# Designing a nanobody against TsaE

The surface this nanobody covers is mostly a set of β-strands and their adjoining loops, with a little helix at one edge. It belongs to TsaE from Magnetococcaceae, a protein of tRNA threonylcarbamoyladenosine biosynthesis. Every structure and binding effect described here is predicted by computation, and none is measured.

Target sequence: MAAEGMLLTSESEEETARIAAALAQCVFEQTPEGLVIALHGDLGAGKTAFARGFVYAMGTPESTAVTSPTFTLLNPYEQGRMPLFHYDLYRLADAEELTLAGADEPLDGRSGAALVEWPQRAAELLPVDRLEITLAHQSPEQPNLRAVRFAALGPRSAAVLNALQTQWNSNRP

Starting nanobody sequence: QVQLQESGGGLVQPGGSLRLSCAASGTSVRLNEMGWYRQAPGKERELVASIFPSGITVYAESVEGRFTISRDNVKNTLYLQMNSLKPEDTAMYYCRDFYYESWGQGTQVTVSS

In silico complex, binder last:
Amino acid sequence: MAAEGMLLTSESEEETARIAAALAQCVFEQTPEGLVIALHGDLGAGKTAFARGFVYAMGTPESTAVTSPTFTLLNPYEQGRMPLFHYDLYRLADAEELTLAGADEPLDGRSGAALVEWPQRAAELLPVDRLEITLAHQSPEQPNLRAVRFAALGPRSAAVLNALQTQWNSNRP
Amino acid sequence: QVQLQESGGGLVQPGGSLRLSCAASGTSVRLNEMGWYRQAPGKERELVASIFPSGITVYAESVEGRFTISRDNVKNTLYLQMNSLKPEDTAMYYCRDFYYESWGQGTQVTVSS
Repeated sequence: MAAEGMLLTSESEEETARIAAALAQCVFEQTPEGLVIALHGDLGAGKTAFARGFVYAMGTPESTAVTSPTFTLLNPYEQGRMPLFHYDLYRLADAEELTLAGADEPLDGRSGAALVEWPQRAAELLPVDRLEITLAHQSPEQPNLRAVRFAALGPRSAAVLNALQTQWNSNRP
Repeated sequence: QVQLQESGGGLVQPGGSLRLSCAASGTSVRLNEMGWYRQAPGKERELVASIFPSGITVYAESVEGRFTISRDNVKNTLYLQMNSLKPEDTAMYYCRDFYYESWGQGTQVTVSS
């Protein structure tokens, strides 16, 4: 049976980036054609650290700044091991804006890896087979401690999650 | 405005069971990821379980196999069924909405030997 859900604890932005890097390797190995990763989370819960870890692990040079594309909607990264698309849909009024801008193709999960922040703004455009990730603080008193929750919604995302679970469990402290 | 009201806590012997409820308003247990946290005396809050809009659930390792998170989308209510309770499960249990980052006031669970 393929894994459907997983919980990891992260104690720092550095560990959050390391989880993201491990996930990126699993995506490259299991779904080299692509996968949509919907990234949810509190402001300041580590979404930027996750995105940076993911993008650099896919082979984008560290000299490239990785920031959320809140105003541009989409930053493509084409220098790595596979095409990578970083979305921030916070300002999106409706999903039609993505279609009209010609930015919706990577959301099919077959044209590269798509890392999507604020995915609920375009939920109807997302494929059923996707990985859902939520970052949340454990409490206000421990801002570096996060719960990272994963849900795989289809067989391709489940293969990636199973690989991550196997890899991460072998390295647990 | 989100309001989360927990209930169902109490005193129980080891090996016993309790079911916690969280009545929600201003948010949707169907559309938003919801969860249960707990905080033992002198400890930090920890995630116990969560449920995604898809219905997929995740559990902390310490409770897996003993606790079950569920929801009633019609009543807009989140549940935590707790079986095979242990003294280390003693804590204040909190309902959480991950989308609005809202917390309930908590309900106390005490497992005493």

Residues are numbered sequentially along each chain, without an antibody numbering scheme. Every substitution is in the binder, whose variable loops are CDR1, CDR2 and CDR3. Each design is compared with the template, meaning the best design so far.

## CDR3 against the strands and the Asp42 loop

Q: What happens on changing Phe98 to Tyr in CDR3?

A: The design is predicted to bind more tightly. Phe98 rests against target Ala136 and Arg149, and tyrosine keeps both contacts while also reaching Thr134. Its hydroxyl probably suits this partly polar patch. Tyr98 enters the template.

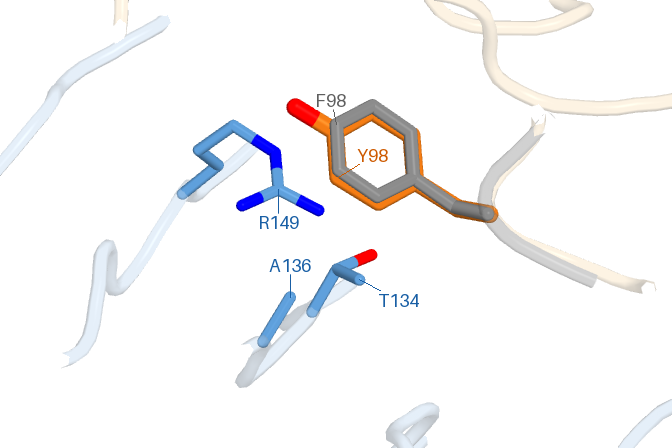
Phe98 to Tyr beside target Thr134, Ala136 and Arg149, with the old side chain gray, the new one orange and target residues blue. Here and below, any dashes link polar atoms that lie close in one sampled model; the text follows the consensus of the predictions, so the two can differ.

Q: What about Arg96 to Pro together with Glu101 to Leu, both in CDR3?

A: Predicted binding is weaker, and the template stays. In the template, Arg96 hydrogen-bonds to the backbone of target His137, and Glu101 to that of target Asp42. Neither new side chain can make such a bond, and proline may also distort the loop. The design cannot be placed reliably on the target, so these reasons are inferences.

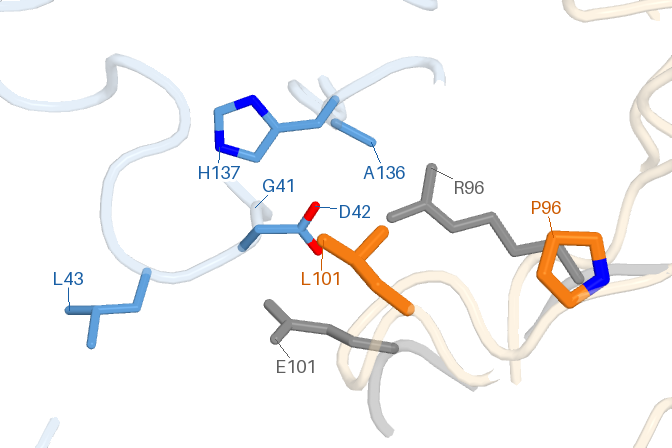
Arg96 to Pro and Glu101 to Leu, laid onto the template's pose near target Asp42 and His137.

Q: How does the design with Tyr98 to Glu and Glu101 to Asn fare?

A: Predicted affinity rises sharply. Glu98 gives up the ring's contacts with target Thr134 and Ala136 but forms a salt bridge with Arg149. Glu101 holds a negative charge close to target Asp42, whereas neutral Asn101 hydrogen-bonds to that residue without the repulsion. Elsewhere, binder Tyr37 gains a hydrogen bond to target Arg149, and binder Val58 meets target Leu7.

Both substitutions plausibly improve the match of charges, though their shares cannot be separated. Both are carried forward.

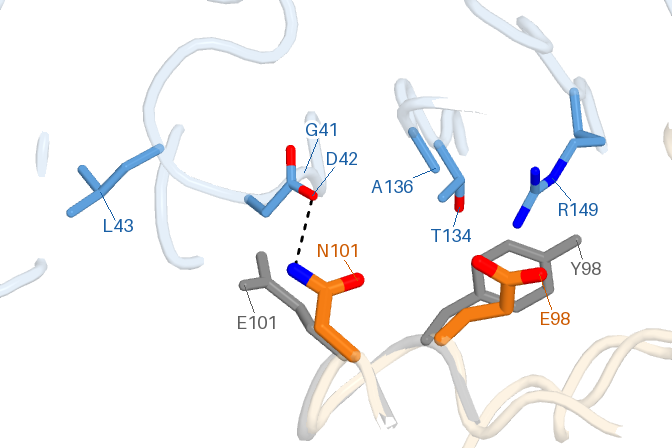
Tyr98 to Glu and Glu101 to Asn with target Asp42, Thr134, Ala136 and Arg149.

## CDR2 across the strands

Q: What does Ser54 to Thr do?

A: It brings a predicted loss and is not kept. Ser54 only grazes target Leu153, while threonine's extra methyl group lets it pack there. Binder Glu44 also gains a hydrogen bond to target Gln142, but binder Phe52 loses contact with target Glu132. The added bulk may shift CDR2 at a cost greater than the new contacts repay.

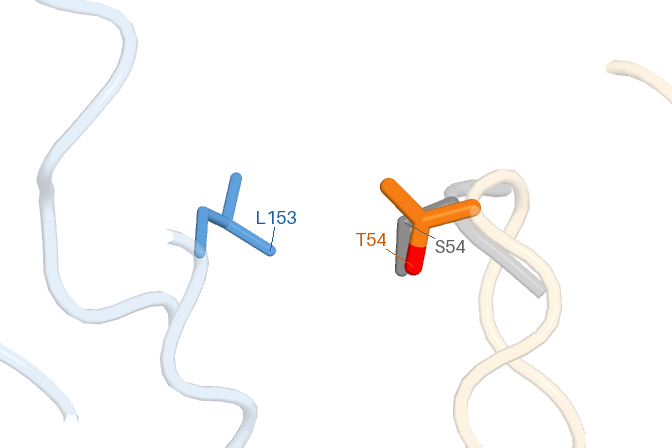
Ser54 to Thr next to target Leu153.

Q: And Ser50 to Gly combined with Ser54 to Asp?

A: This design is predicted to bind far more weakly, so both serines stay. Ser50 lightly brushes target Arg149, as Ser54 does Leu153, and such faint contacts do not explain the loss. The new complex has no dependable geometry. Glycine might loosen the base of CDR2, or aspartate might sit poorly beside a hydrophobic leucine.

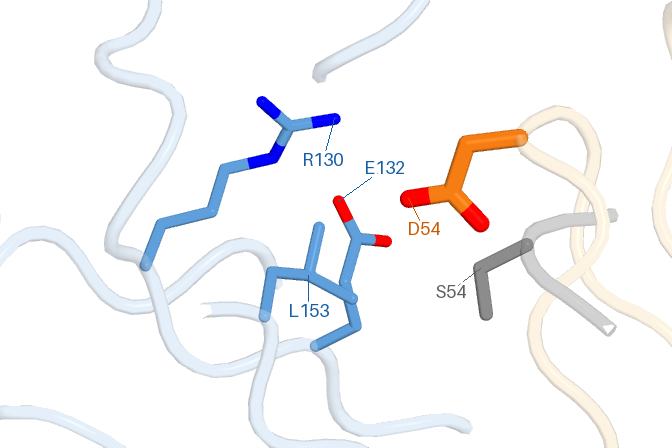
Ser54 to Asp near target Arg130, Glu132 and Leu153.

Q: What follows from Val58 to Asp in CDR2 with Glu98 to Phe in CDR3?

A: Predicted affinity falls steeply, and neither is kept. Val58 lies against target Gly5, Met6, Leu7 and Arg149, while Glu98 pairs with the charge of Arg149. The new arrangement is uncertain, but aspartate would bring charge into a largely nonpolar contact, and phenylalanine cannot form the salt bridge. Either could contribute.

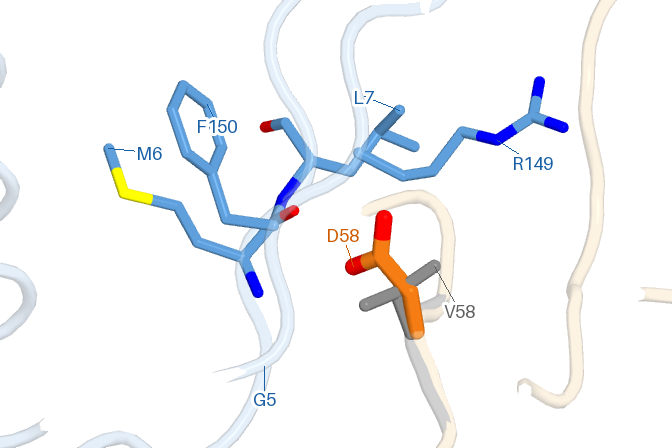
Val58 to Asp, laid onto the template's pose beside target Gly5, Met6, Leu7 and Arg149.

Q: What is the effect of Phe52 to Met plus Thr57 to Leu?

A: The result is a large predicted loss, leaving the template unchanged. Phe52 spreads across target Glu132, Arg149, Phe150 and Ala151, whereas Thr57 hardly reaches target Gly5. No clear binding position emerges for the design. Flexible methionine may be a poor stand-in for a flat ring, although Leu57 could also matter.

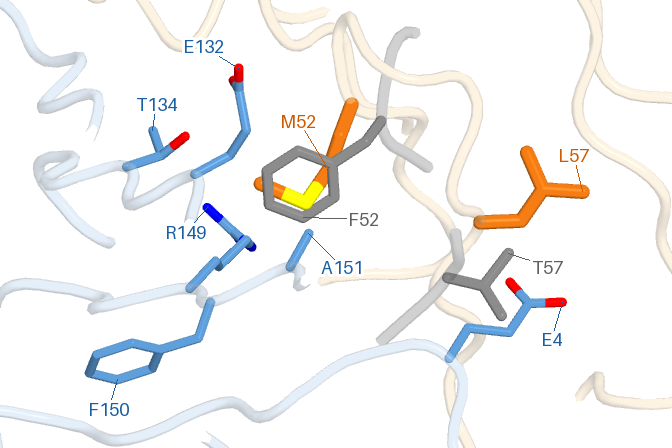
Phe52 to Met and Thr57 to Leu with target Glu4, Glu132, Arg149, Phe150 and Ala151.

Q: What about Phe52 to Leu alone?

A: Predicted binding is much weaker, and Phe52 stays. The ring's packing across the strands gives way to a complex that cannot be modelled with confidence. Leucine is hydrophobic too, but shorter and branched, which suggests that this patch needs a particular shape as well as a nonpolar side chain.

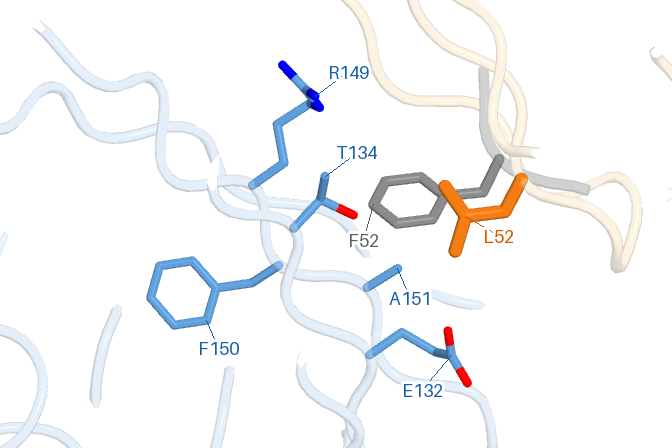
Phe52 to Leu among target Glu132, Thr134, Arg149, Phe150 and Ala151.

Q: How does Phe52 to Tyr compare with the template?

A: It is predicted to bind far more weakly and is set aside. Tyrosine retains the ring that covers target Glu132 and its neighbors, yet the design has no well-defined placement. Perhaps the added hydroxyl lacks room, or would be buried without a hydrogen-bond partner.

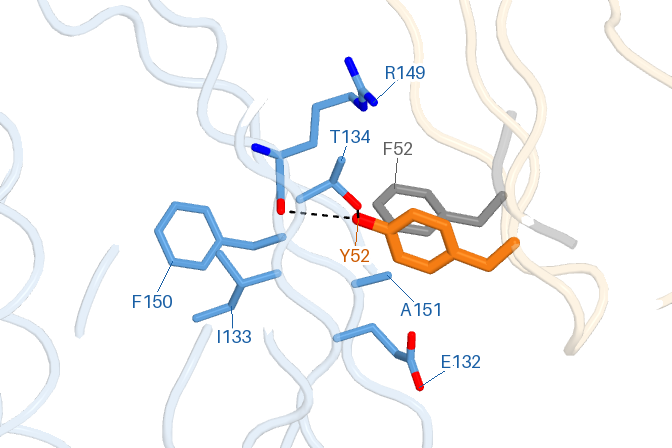
Phe52 to Tyr among target Glu132, Ile133, Thr134, Arg149, Phe150 and Ala151.

## The base of CDR3 and target His137

Q: What happens with Arg96 to Asp?

A: Predicted affinity drops a long way, so Arg96 remains. Arginine hydrogen-bonds to the backbone of target His137, while aspartate makes no lasting contact with the target. It is probably too short to reach, and its negative charge may be unwelcome near target Asp42.

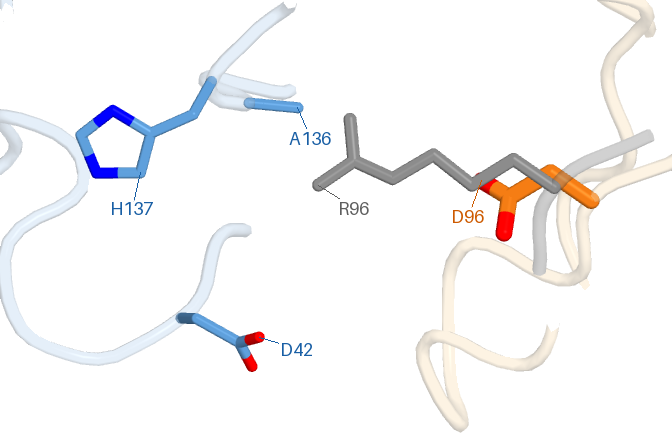
Arg96 to Asp near target Asp42, Ala136 and His137.

Q: And with Arg96 to Met?

A: This too gives a large predicted loss and is dropped. Methionine is long and neutral, but it loses the bond to target His137 and finds no consistent partner. Repulsion alone therefore cannot explain both designs. The likelier common cause is the removal of arginine's positively charged, hydrogen-bonding tip.

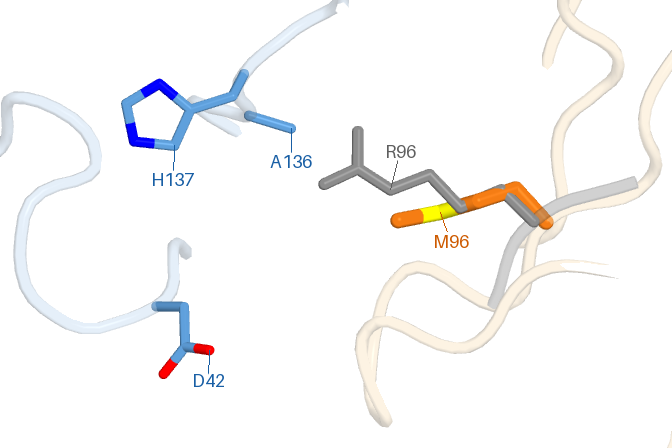
Arg96 to Met near target Asp42, Ala136 and His137.

## Around target Thr134

Q: What comes of Glu33 to Tyr in CDR1 with Phe52 to Gln in CDR2?

A: Predicted binding is far weaker, and the template holds. Glu33 packs against and hydrogen-bonds to target Thr134, and forms a salt bridge with Arg149. Tyrosine lacks that charge, while glutamine puts a polar amide where Phe52 covers the strands. Without a trustworthy model of the complex, both are plausible causes.

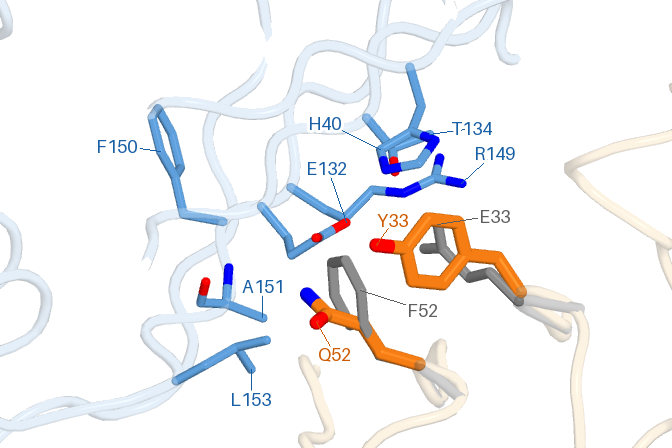
Glu33 to Tyr and Phe52 to Gln, laid onto the template's pose by target Glu132, Thr134, Arg149 and Ala151.

Q: What comes of Leu31 to Asp in CDR1 with Tyr99 to Trp in CDR3?

A: The pair gives a predicted gain and joins the template. Neither leucine nor aspartate at position 31 keeps in contact with the target. Tyr99 leans on target Gln120, whereas Trp99 packs against His40 and hydrogen-bonds to Thr134. The larger ring with its NH donor offers a reasonable explanation, but an indirect effect of Asp31 cannot be excluded.

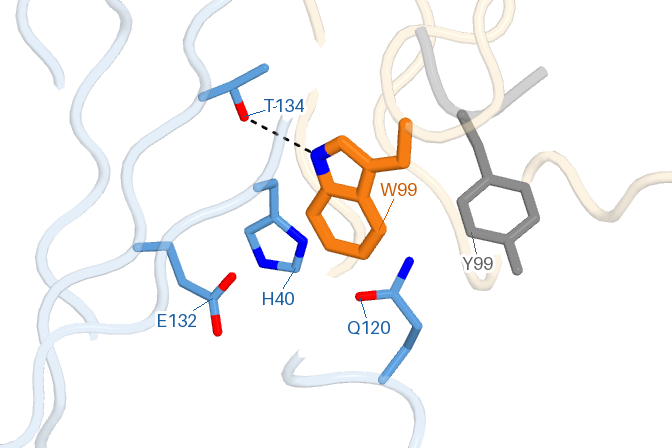
Tyr99 to Trp with target His40, Gln120, Glu132 and Thr134.

Q: How do Glu33 to Ile and, in CDR2, Ser50 to Thr fare together?

A: Predicted affinity falls greatly, and neither is adopted. Isoleucine can supply neither Glu33's hydrogen bond to target Thr134 nor its salt bridge with Arg149. Threonine adds bulk where Ser50 just skims that arginine. The design's position on the target is unresolved, so lost polar bonds and crowding are only candidate reasons.

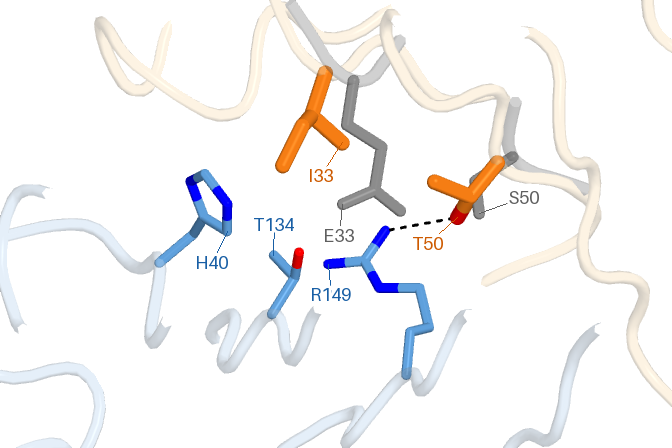
Glu33 to Ile and Ser50 to Thr beside target His40, Thr134 and Arg149.

## The edges near target Gln120 and Glu4

Q: What does Tyr100 to Arg do in CDR3?

A: Predicted binding is stronger, and Arg100 is carried forward. Tyr100 makes only glancing contact with target Gln120, and arginine has no persistent contact with the target. The contacts do not explain this gain.

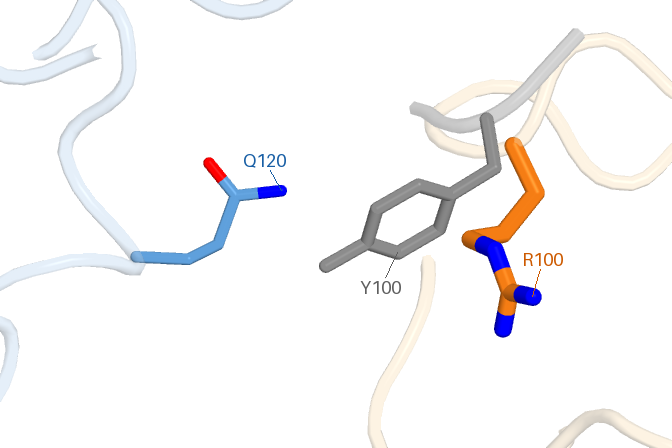
Tyr100 to Arg with target Gln120.

Q: What does Ile56 to Met do in CDR2?

A: The design is predicted to bind more weakly, so Ile56 stays. Isoleucine sits against target Glu4 and Ala151, and methionine keeps both and adds Ala3. Binder Val58 also picks up target Leu7, a contact that comes and goes between designs. However, binder Phe52 loses target Phe150, and binder Glu64 comes close to the like charge of target Glu4. These shifts may outweigh the extra packing.

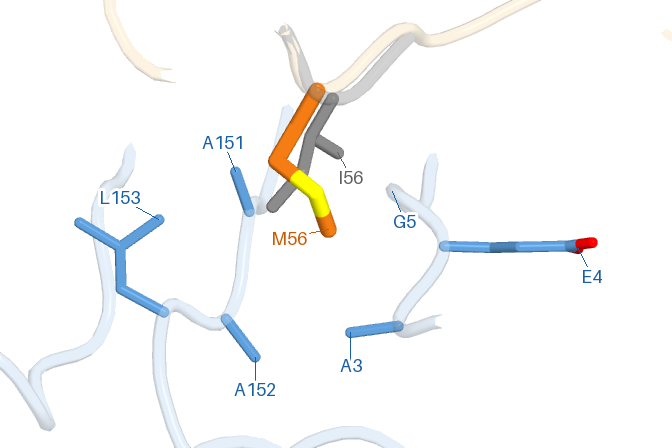
Ile56 to Met near target Ala3, Glu4 and Ala151.

Q: What is the effect of Trp99 to Gln in CDR3?

A: Predicted affinity falls, and Trp99 is retained. In this template, tryptophan lies against both His40 and Gln120 of the target and hydrogen-bonds to Thr134. Glutamine keeps only a faint contact with Gln120. It can also donate a hydrogen bond, but it seems to lack the reach and broad surface needed here.

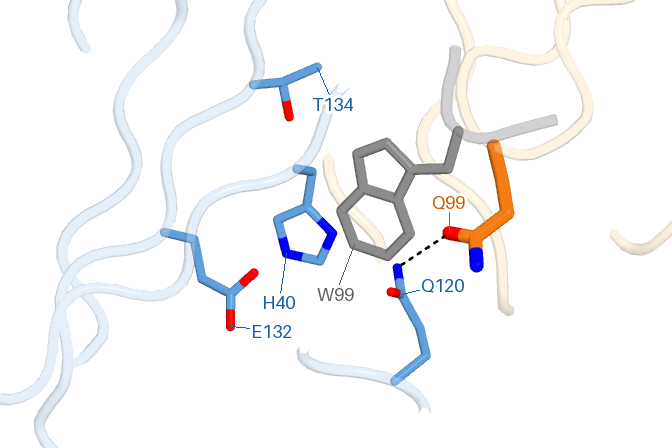
Trp99 to Gln with target His40, Gln120, Glu132 and Thr134.

## The whole interface

The best design carries Leu31 to Asp, Phe98 to Glu (by way of Tyr), Tyr99 to Trp, Tyr100 to Arg and Glu101 to Asn. It is predicted to bind far more tightly than the starting nanobody, and its interface is modelled with confidence.

Final sequence: QVQLQESGGGLVQPGGSLRLSCAASGTSVRDNEMGWYRQAPGKERELVASIFPSGITVYAESVEGRFTISRDNVKNTLYLQMNSLKPEDTAMYYCRDEWRNSWGQGTQVTVSS

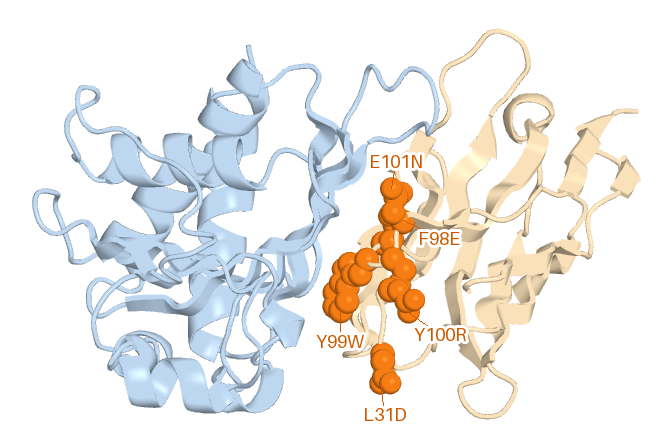
The final complex, with the target pale blue, the binder pale orange and side chains that differ from the start as orange spheres.

The predictions favor a binder that surrounds target Arg149. Acidic side chains at binder positions 33 and 98 form salt bridges with it, Tyr37 adds a hydrogen bond, and Leu47, Phe52 and Val58 pack around it. Framework Tyr37, Arg45, Leu47 and Trp103 also meet target Gln138, although no design tests them.

In CDR3, the predictions favor arginine at 96 for the backbone of target His137, tryptophan at 99 for His40, Gln120 and Thr134, and a neutral hydrogen-bonding side chain at 101 beside Asp42. Binder Arg100 is favored for reasons the contacts do not show, and the support for Glu98 and Asn101 comes from their joint introduction. In CDR2, the preference is for phenylalanine at 52, a small serine at 54 and branched hydrophobic residues at 56 and 58.

The predictions argue most clearly against replacing binder Phe52, even with tyrosine or leucine, or Arg96. They also discourage removing Glu33 or putting a charge at 58, though both were tested only alongside other substitutions. Extra bulk at 54 or 56 is best avoided too, since it gains contact at the rim while Phe52 loses part of its packing and predicted binding weakens.